Editing a nanobody against Moorella ArsD

The target is ArsD, the arsenical resistance operon trans-acting repressor from Moorella, and the sequence used may be one domain of it. The binder is a 112-residue nanobody, numbered sequentially rather than by an antibody scheme.

Target sequence: MAKVKVEIYDYPSSGGGCGCGCGGGAAMTTAAIKKQVGELQQQLEEKFAGQAEAVYIDLRAVPRDQVPSELRALTNGPYPAPLVVVDGTPRYAGDIPCEEIIKEVGNILA

Starting binder: EVQLVESGGGLVQAGGSLRLSCVASGISFAGRSVAWYRQPPGNERDWVATILYTKEYFADSVKGRFTVSRDNAKNTLYLQMNSLEPEDTATYYCWDVSTEIWGQGTLVTVSS

Folding the sequences together gives this model.
Amino acid sequence: MAKVKVEIYDYPSSGGGCGCGCGGGAAMTTAAIKKQVGELQQQLEEKFAGQAEAVYIDLRAVPRDQVPSELRALTNGPYPAPLVVVDGTPRYAGDIPCEEIIKEVGNILA
Amino acid sequence: EVQLVESGGGLVQAGGSLRLSCVASGISFAGRSVAWYRQPPGNERDWVATILYTKEYFADSVKGRFTVSRDNAKNTLYLQMNSLEPEDTATYYCWDVSTEIWGQGTLVTVSS
């Protein structure tokens, strides 16, 4: 049985962000992202019991110049972290809207 | 306590193969982004390979010769090294990015 996967990509800043870059989209902190992923994981398990999952993916595991091309917009492009990919399709950037994600997952499993 | 323990290193002739293991305790490797690095004698650590969730990425110098895999039941990350060259001589480390924990390393020596 194939699970519906919700992938949440983050590129945490270990040196802290530059505060002078007001024009860039403000990303959630990594702590906030991880907290929201935990809440989403719990709700998906409650509603869909083993048919859906959410996973936090830390892009620092790959050197910056080796980040997959489909995700480079997150690191050097117009999209703020996090990037939420629902069942292989990018859906949200900069936020993890749990209620909308759960509705979307439910529609996929219907 | 989180620990990563590498093993499988040793002396091998050029052209040979080795399989390294990294066993985790205190965390589960399932679904995590984990990497292999190596440190040649007298040099800085270099990235070798990463499993980023379900996808695998390799440094150019090892593409086609090395493969990486994960056995979630054994909580173990593997690095299969084929067609080894003297330049692959290094201490190999596994690394869990989210905990920032490194293993103690396993030495691989490739003789010509």

The site on the target comprises strand residues K5, Y9, E53 and V55 through D58, helix residues K34, L59 through A61, E70 and L71, and loop residues V62, P63, Q66 and P68. The starting binder covers it with framework W47, CDR2 residues T50, L52, Y53, K55 and Y57, and CDR3 residues V97 and E100.

Every structure, gain and loss described here is estimated by computation, not measured. Each mutant is made from and compared with the baseline, the best design up to that point.

(1) The mutant combines L to F at position 52, Y to F at position 57 and V to I at position 97. The predicted effect is strongly negative. In the baseline, position 52 rests on target I57, L59 and V62, position 57 on target P68, and position 97 on target D58, R60 and A61. Although the edits are conservative, no reliable pose emerges to show which matters.

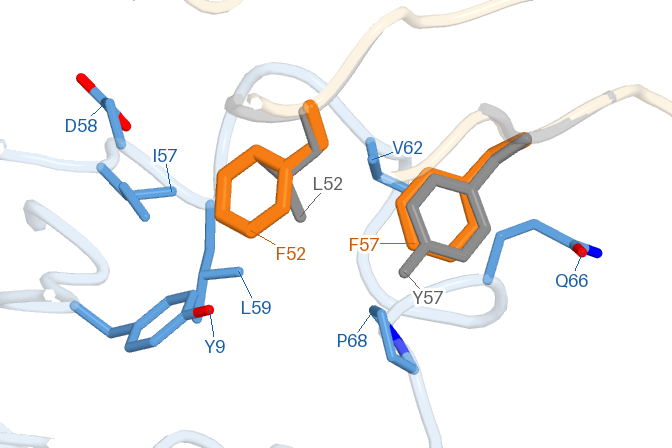
L to F at 52 and Y to F at 57 are overlaid on the baseline pose near target I57, V62 and P68, with old side chains gray, new ones orange and target residues blue. Here and below, any dashes link polar atoms that lie close in one sampled model; a bond that most other predictions lack is treated as absent in the text.

(2) Two CDR3 edits, V to Q at position 97 and S to Q at position 98, are predicted to destabilize the complex severely. Binder V97 lies against target D58, R60 and A61, while S98 has no steady contact. The mutant's placement is uncertain, but a long polar side chain may fit poorly at 97.

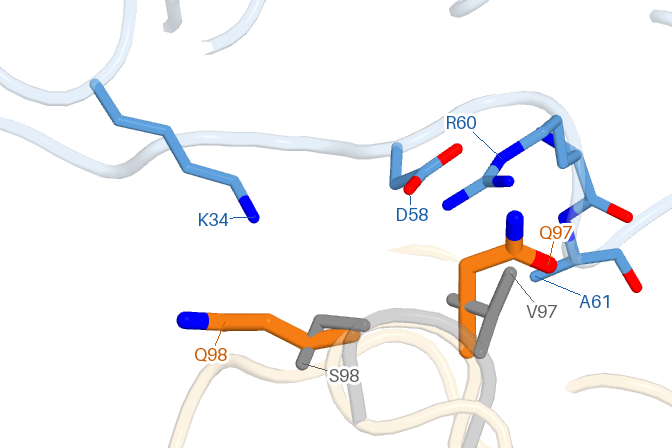
V to Q at 97 and S to Q at 98 are overlaid on the baseline pose near target K34, D58 and R60.

(3) Y to L at position 57 with V to A at position 97 is predicted to be helpful. The leucine keeps target P68 and adds V62, which binder W47 releases. The alanine keeps the valine's contacts and gains a backbone hydrogen bond to target R60. Binder S33 now hydrogen-bonds to the backbone of target D58, and binder W95 packs against target R60. Smaller side chains may let the surfaces sit closer, though neither edit is isolated. This mutant becomes the baseline.

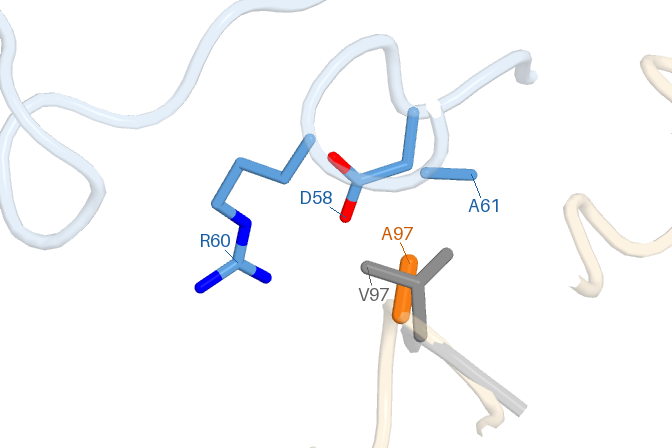
V to A at 97 is shown with target D58, R60 and A61.

(4) With T to E at position 54 and K to R at position 55, the predicted effect is positive. The threonine only grazes target K5 and E7, whereas the glutamate forms a salt bridge with K5. The lysine barely reaches target Y9 and E70 in this baseline, whereas the arginine pairs with E70 and lies against P68. Matching these opposite charges plausibly explains the gain, and both edits are carried forward.

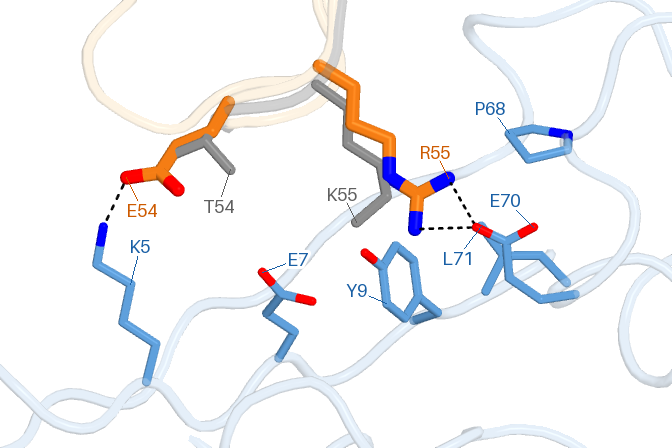
T to E at 54 and K to R at 55 are shown with target K5, P68 and E70.

(5) R to V at position 55, F to M at position 58 and S to F at position 98 are together predicted to be very harmful. No dependable pose results. Valine cannot replace the arginine's salt bridge to target E70, nor phenylalanine the hydrogen bond that the serine now makes to target K34. Binder F58 has no regular contact to lose.

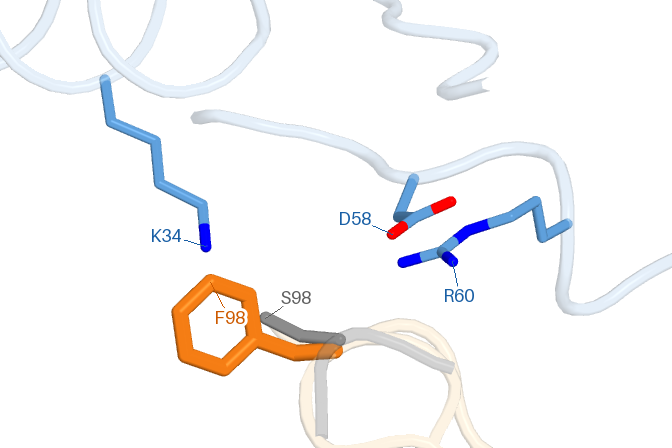
S to F at 98 is overlaid on the baseline pose near target K34, D58 and R60.

(6) This mutant carries G to Q at position 31, Y to W at position 53 and E to G at position 100, and is predicted to destabilize the complex greatly. Binder G31 only brushes the target, but Y53 covers target K5, E7, V55 and I57 and hydrogen-bonds to target E53. Binder E100 pairs with target R60. The pose is unresolved, and losing the hydroxyl or the charge could contribute.

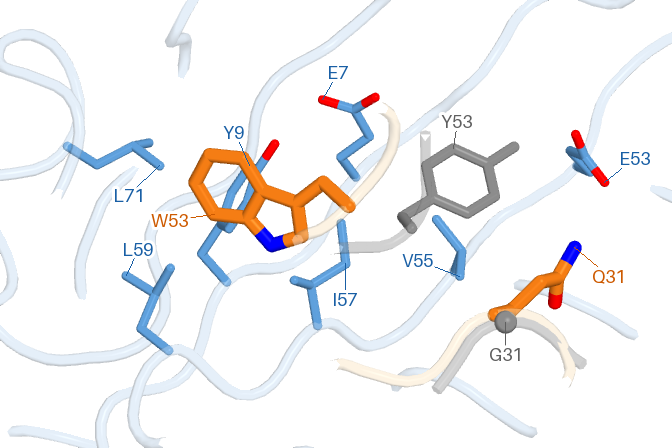
Y to W at 53 and G to Q at 31 are overlaid on the baseline pose near target E53, V55 and I57.

(7) For A to Q at position 35 with Y to S at position 53, the predicted effect is sharply negative. Serine retains a hydroxyl but lacks the ring that spans the target strands, and glutamine adds bulk where alanine just touches target A61. Without a trustworthy pose, either explanation is possible.

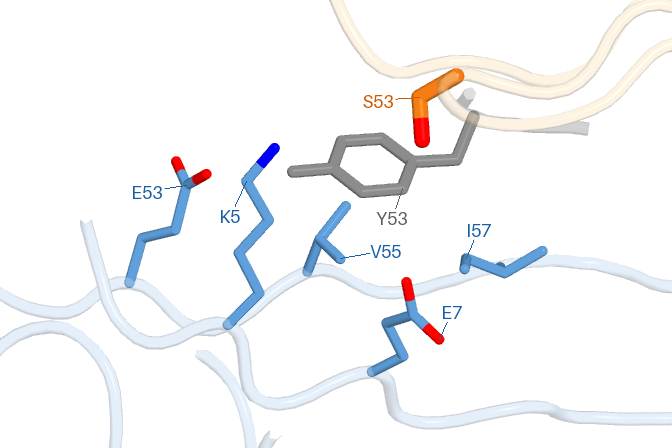
Y to S at 53 is overlaid on the baseline pose near target K5, E53, V55 and I57.

(8) S to R at position 33 and L to E at position 57 are predicted to do substantial harm. The mutant has no convincing placement. Arginine may be too long to mimic the serine's bond to the backbone of target D58, and glutamate would put a charge against nonpolar target V62 and P68.

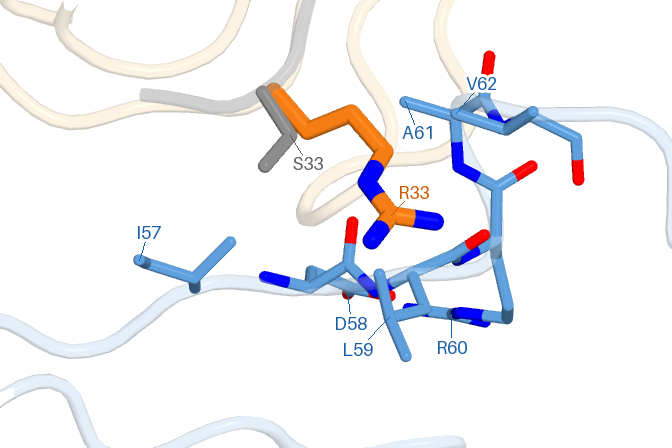
S to R at 33 is overlaid on the baseline pose near target D58, R60 and A61.

(9) L to Y at position 52 with L to S at position 57 is predicted to be harmful. The tyrosine keeps target I57, L59 and V62 and adds Y9, while binder R55 gains contacts with target Y9 and L71. The serine, however, only skims target V62, Q66 and P68. Lost packing at 57 may outweigh the additions, so the baseline stands.

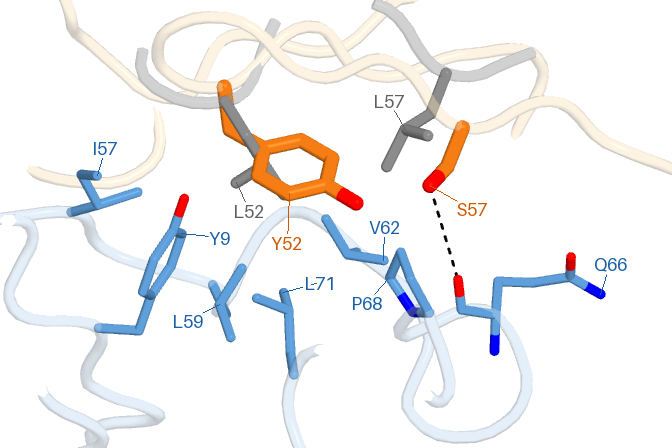
L to Y at 52 and L to S at 57 are shown with target Y9, I57, V62 and P68.

(10) The edits G to R at position 31, Y to F at position 53 and L to T at position 57 have a large negative predicted effect. Phenylalanine lacks the hydroxyl for target E53, threonine offers less nonpolar surface to target V62 and P68, and arginine adds bulk near target V55 and Y56. No firm pose separates these possibilities.

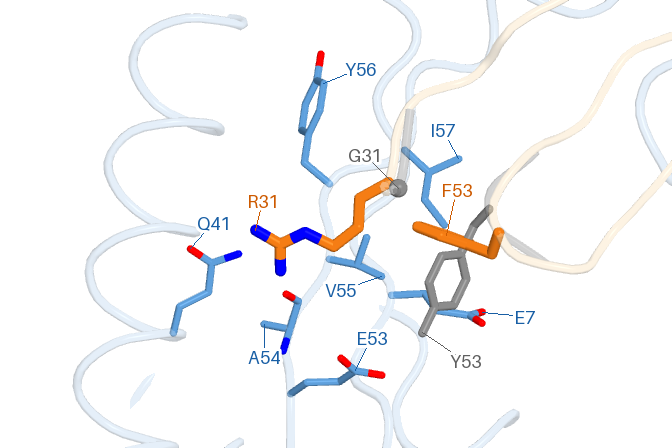
Y to F at 53 and G to R at 31 are overlaid on the baseline pose near target E53, V55 and Y56.

(11) Three CDR1 edits, F to L at position 29, A to R at position 30 and V to L at position 34, are predicted to stabilize the complex. Positions 29 and 30 have no steady target contact before or after, and 34 remains at the fringe of target A61. Binder L52 loses target L59. The contacts do not explain the gain, which may involve the loop's own shape. All three edits enter the baseline.

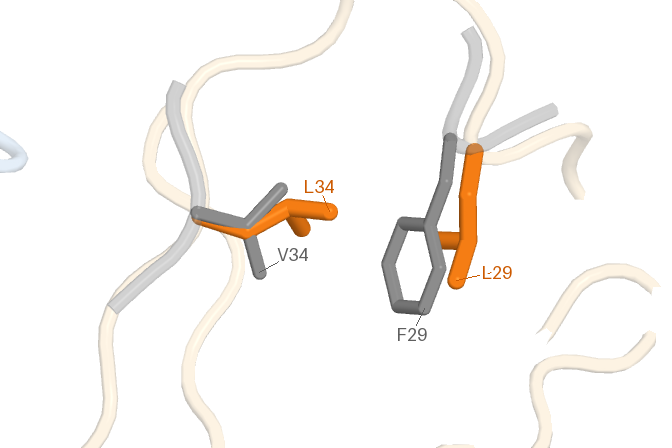
V to L at 34 and F to L at 29 are shown, with no target residue close enough to draw.

(12) L to I at position 52, L to R at position 57 and E to G at position 100 are predicted to be highly harmful. The pose is indeterminate. The edits reshape the side chain on target I57 and V62, bring a charge to target V62 and P68, and remove the salt bridge to target R60, any of which could matter.

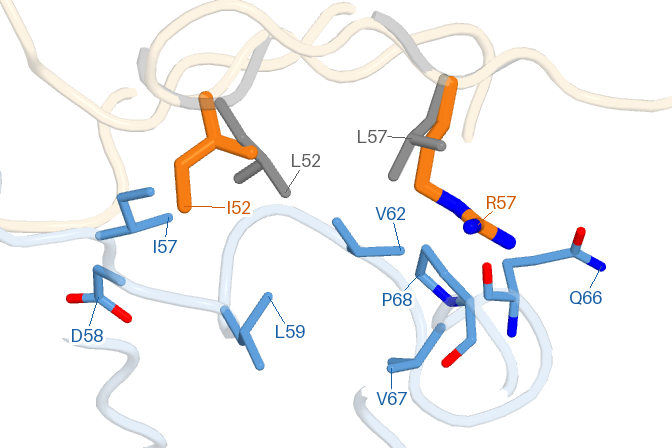
L to R at 57 and L to I at 52 are overlaid on the baseline pose near target I57, V62 and P68.

(13) Combining S to F at position 33, Y to R at position 53 and L to Y at position 57 is predicted to destabilize the complex heavily. No credible pose is found. Phenylalanine cannot supply the serine's bond to target D58, and arginine would sit near the like charge of target K5. Position 57 reverts to the tyrosine that the starting pose accommodates, so it is a less likely sole cause.

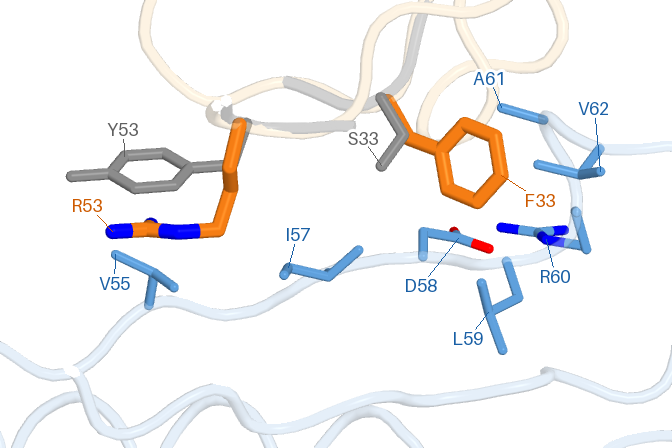
Y to R at 53 and S to F at 33 are overlaid on the baseline pose near target V55, I57 and D58.

(14) With T to M at position 50, L to V at position 57 and A to G at position 97, the predicted effect is strongly negative. Methionine lacks the hydroxyl that bonds to the backbone of target A61. Valine has less reach toward target V62 and P68, and glycine drops the methyl beside target D58, R60 and A61. The mutant cannot be placed with confidence, so these reasons are tentative.

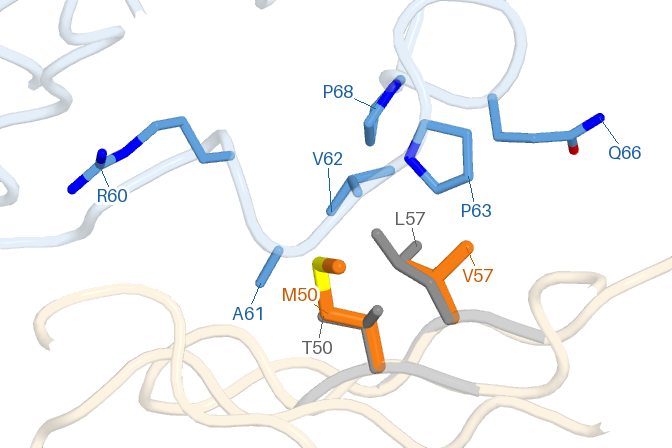
T to M at 50 and L to V at 57 are overlaid on the baseline pose near target A61, V62 and P68.

(15) T to I at position 50 and L to M at position 52 are predicted to be very harmful. Both new side chains are nonpolar, like target A61, V62 and I57 beneath them, yet no clear pose forms. Isoleucine keeps threonine's branching but not its hydroxyl, again suggesting that the bond to target A61 matters.

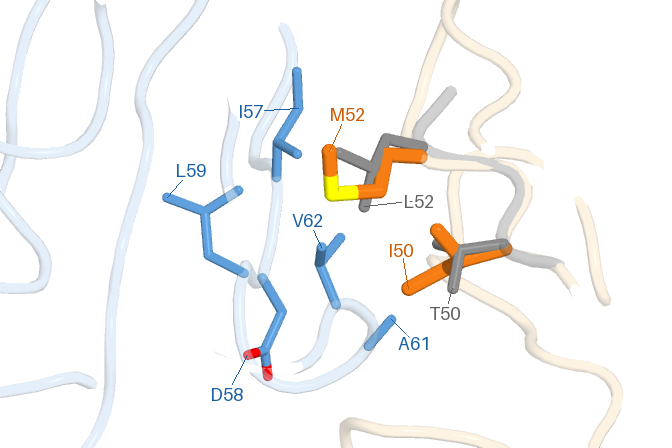
L to M at 52 and T to I at 50 are overlaid on the baseline pose near target I57, A61 and V62.

(16) S to F at position 33 paired with S to E at position 98 is predicted to destabilize the complex severely. Binder S98 now only grazes target K34, D58 and R60, so glutamate would meet mixed charges. The pose is again unreliable, as in the other mutants that replace binder S33, which points toward its bond to target D58.

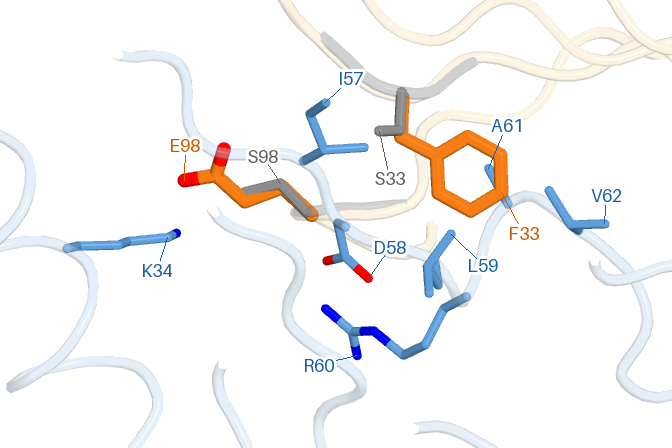
S to F at 33 and S to E at 98 are overlaid on the baseline pose near target K34, D58 and R60.

(17) L to I at position 52 and S to N at position 98 have a large negative predicted effect. Isoleucine still contacts target I57 and V62, asparagine hydrogen-bonds to target K34, and binder Y53 regains target E7. These contacts do not account for the loss.

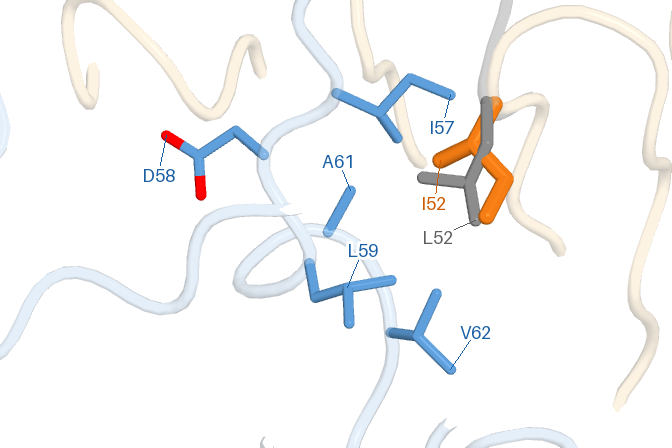
L to I at 52 is shown with target I57, L59 and V62.

(18) The mutant with L to Y at position 34, L to W at position 57 and A to I at position 97 is predicted to be strongly harmful. Every edit adds bulk, respectively near target A61, on target V62 and P68, and against target D58 and R60. Crowding is plausible, but there is no secure pose to confirm it.

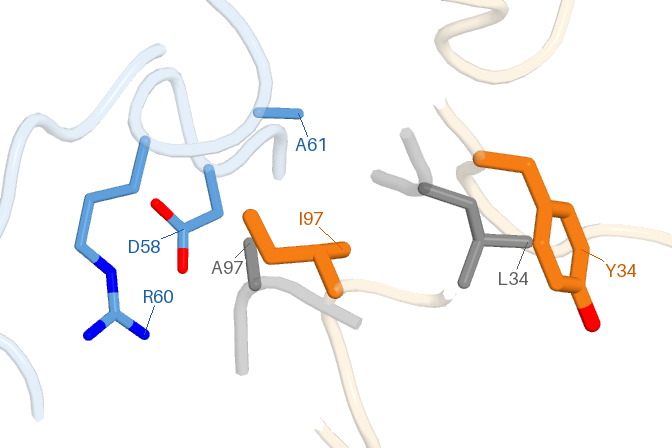
A to I at 97 and L to Y at 34 are shown with target D58, R60 and A61.

(19) S to T at position 28 with L to I at position 52 is predicted to destabilize the complex greatly. Position 28 makes no steady contact in either form, and isoleucine keeps target I57 and V62. Binder Y53 and E54 even add packing on target E7 and K5, respectively. The contacts offer no explanation, but the edit shared with mutant 17 suggests that isoleucine's branching near the backbone suits position 52 poorly.

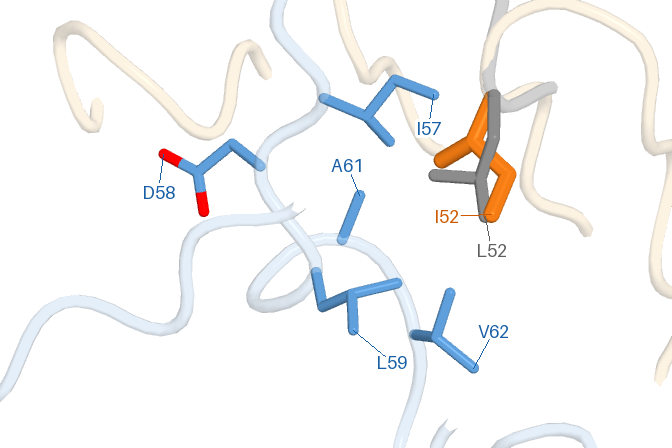
L to I at 52 is shown with target I57, A61 and V62.

The best design is mutant 11, which also carries the edits of mutants 3 and 4. It is predicted to be far better than the start, with moderate confidence in its modelled interface.

Final binder: EVQLVESGGGLVQAGGSLRLSCVASGISLRGRSLAWYRQPPGNERDWVATILYERELFADSVKGRFTVSRDNAKNTLYLQMNSLEPEDTATYYCWDASTEIWGQGTLVTVSS

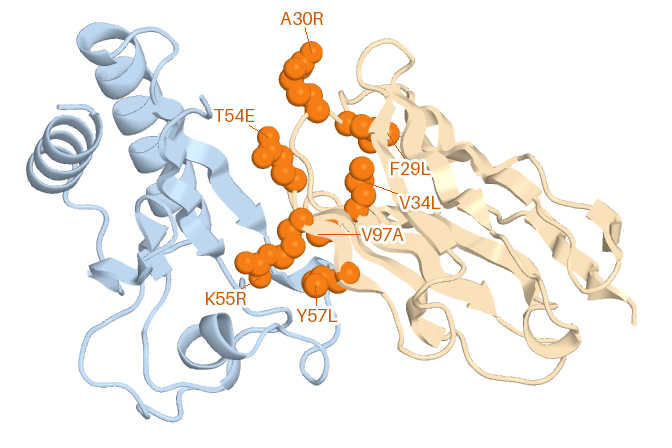
The whole final complex is shown with the target pale blue, the binder pale orange and the side chains that differ from the start as orange spheres.

Since every mutant combines edits, preferences at single positions are inferences. The predictions favor a nonpolar center, with binder leucines at 52 and 57 covering target I57, V62 and P68, beside W47 on target P63 and Q66. They favor small hydroxyl side chains, binder S33 and T50, for the backbone of target D58 and A61. At 53 they favor tyrosine, whose ring lies on the target strands while its hydroxyl reaches target E53.

Around target R60, the favored arrangement is a small alanine at binder position 97, packing from W95 and a negative charge from E100. Binder E54 and R55 complement target K5 and E70, although E54 also sits near the like charge of target E53. The CDR1 set of L29, R30 and L34 is favored for reasons the contacts do not reveal.

The predictions argue against bulk at binder positions 33 and 97, charged or small polar side chains at 57, isoleucine at 52, and giving up the hydroxyls at 50 and 53 or the salt bridges at 55 and 100.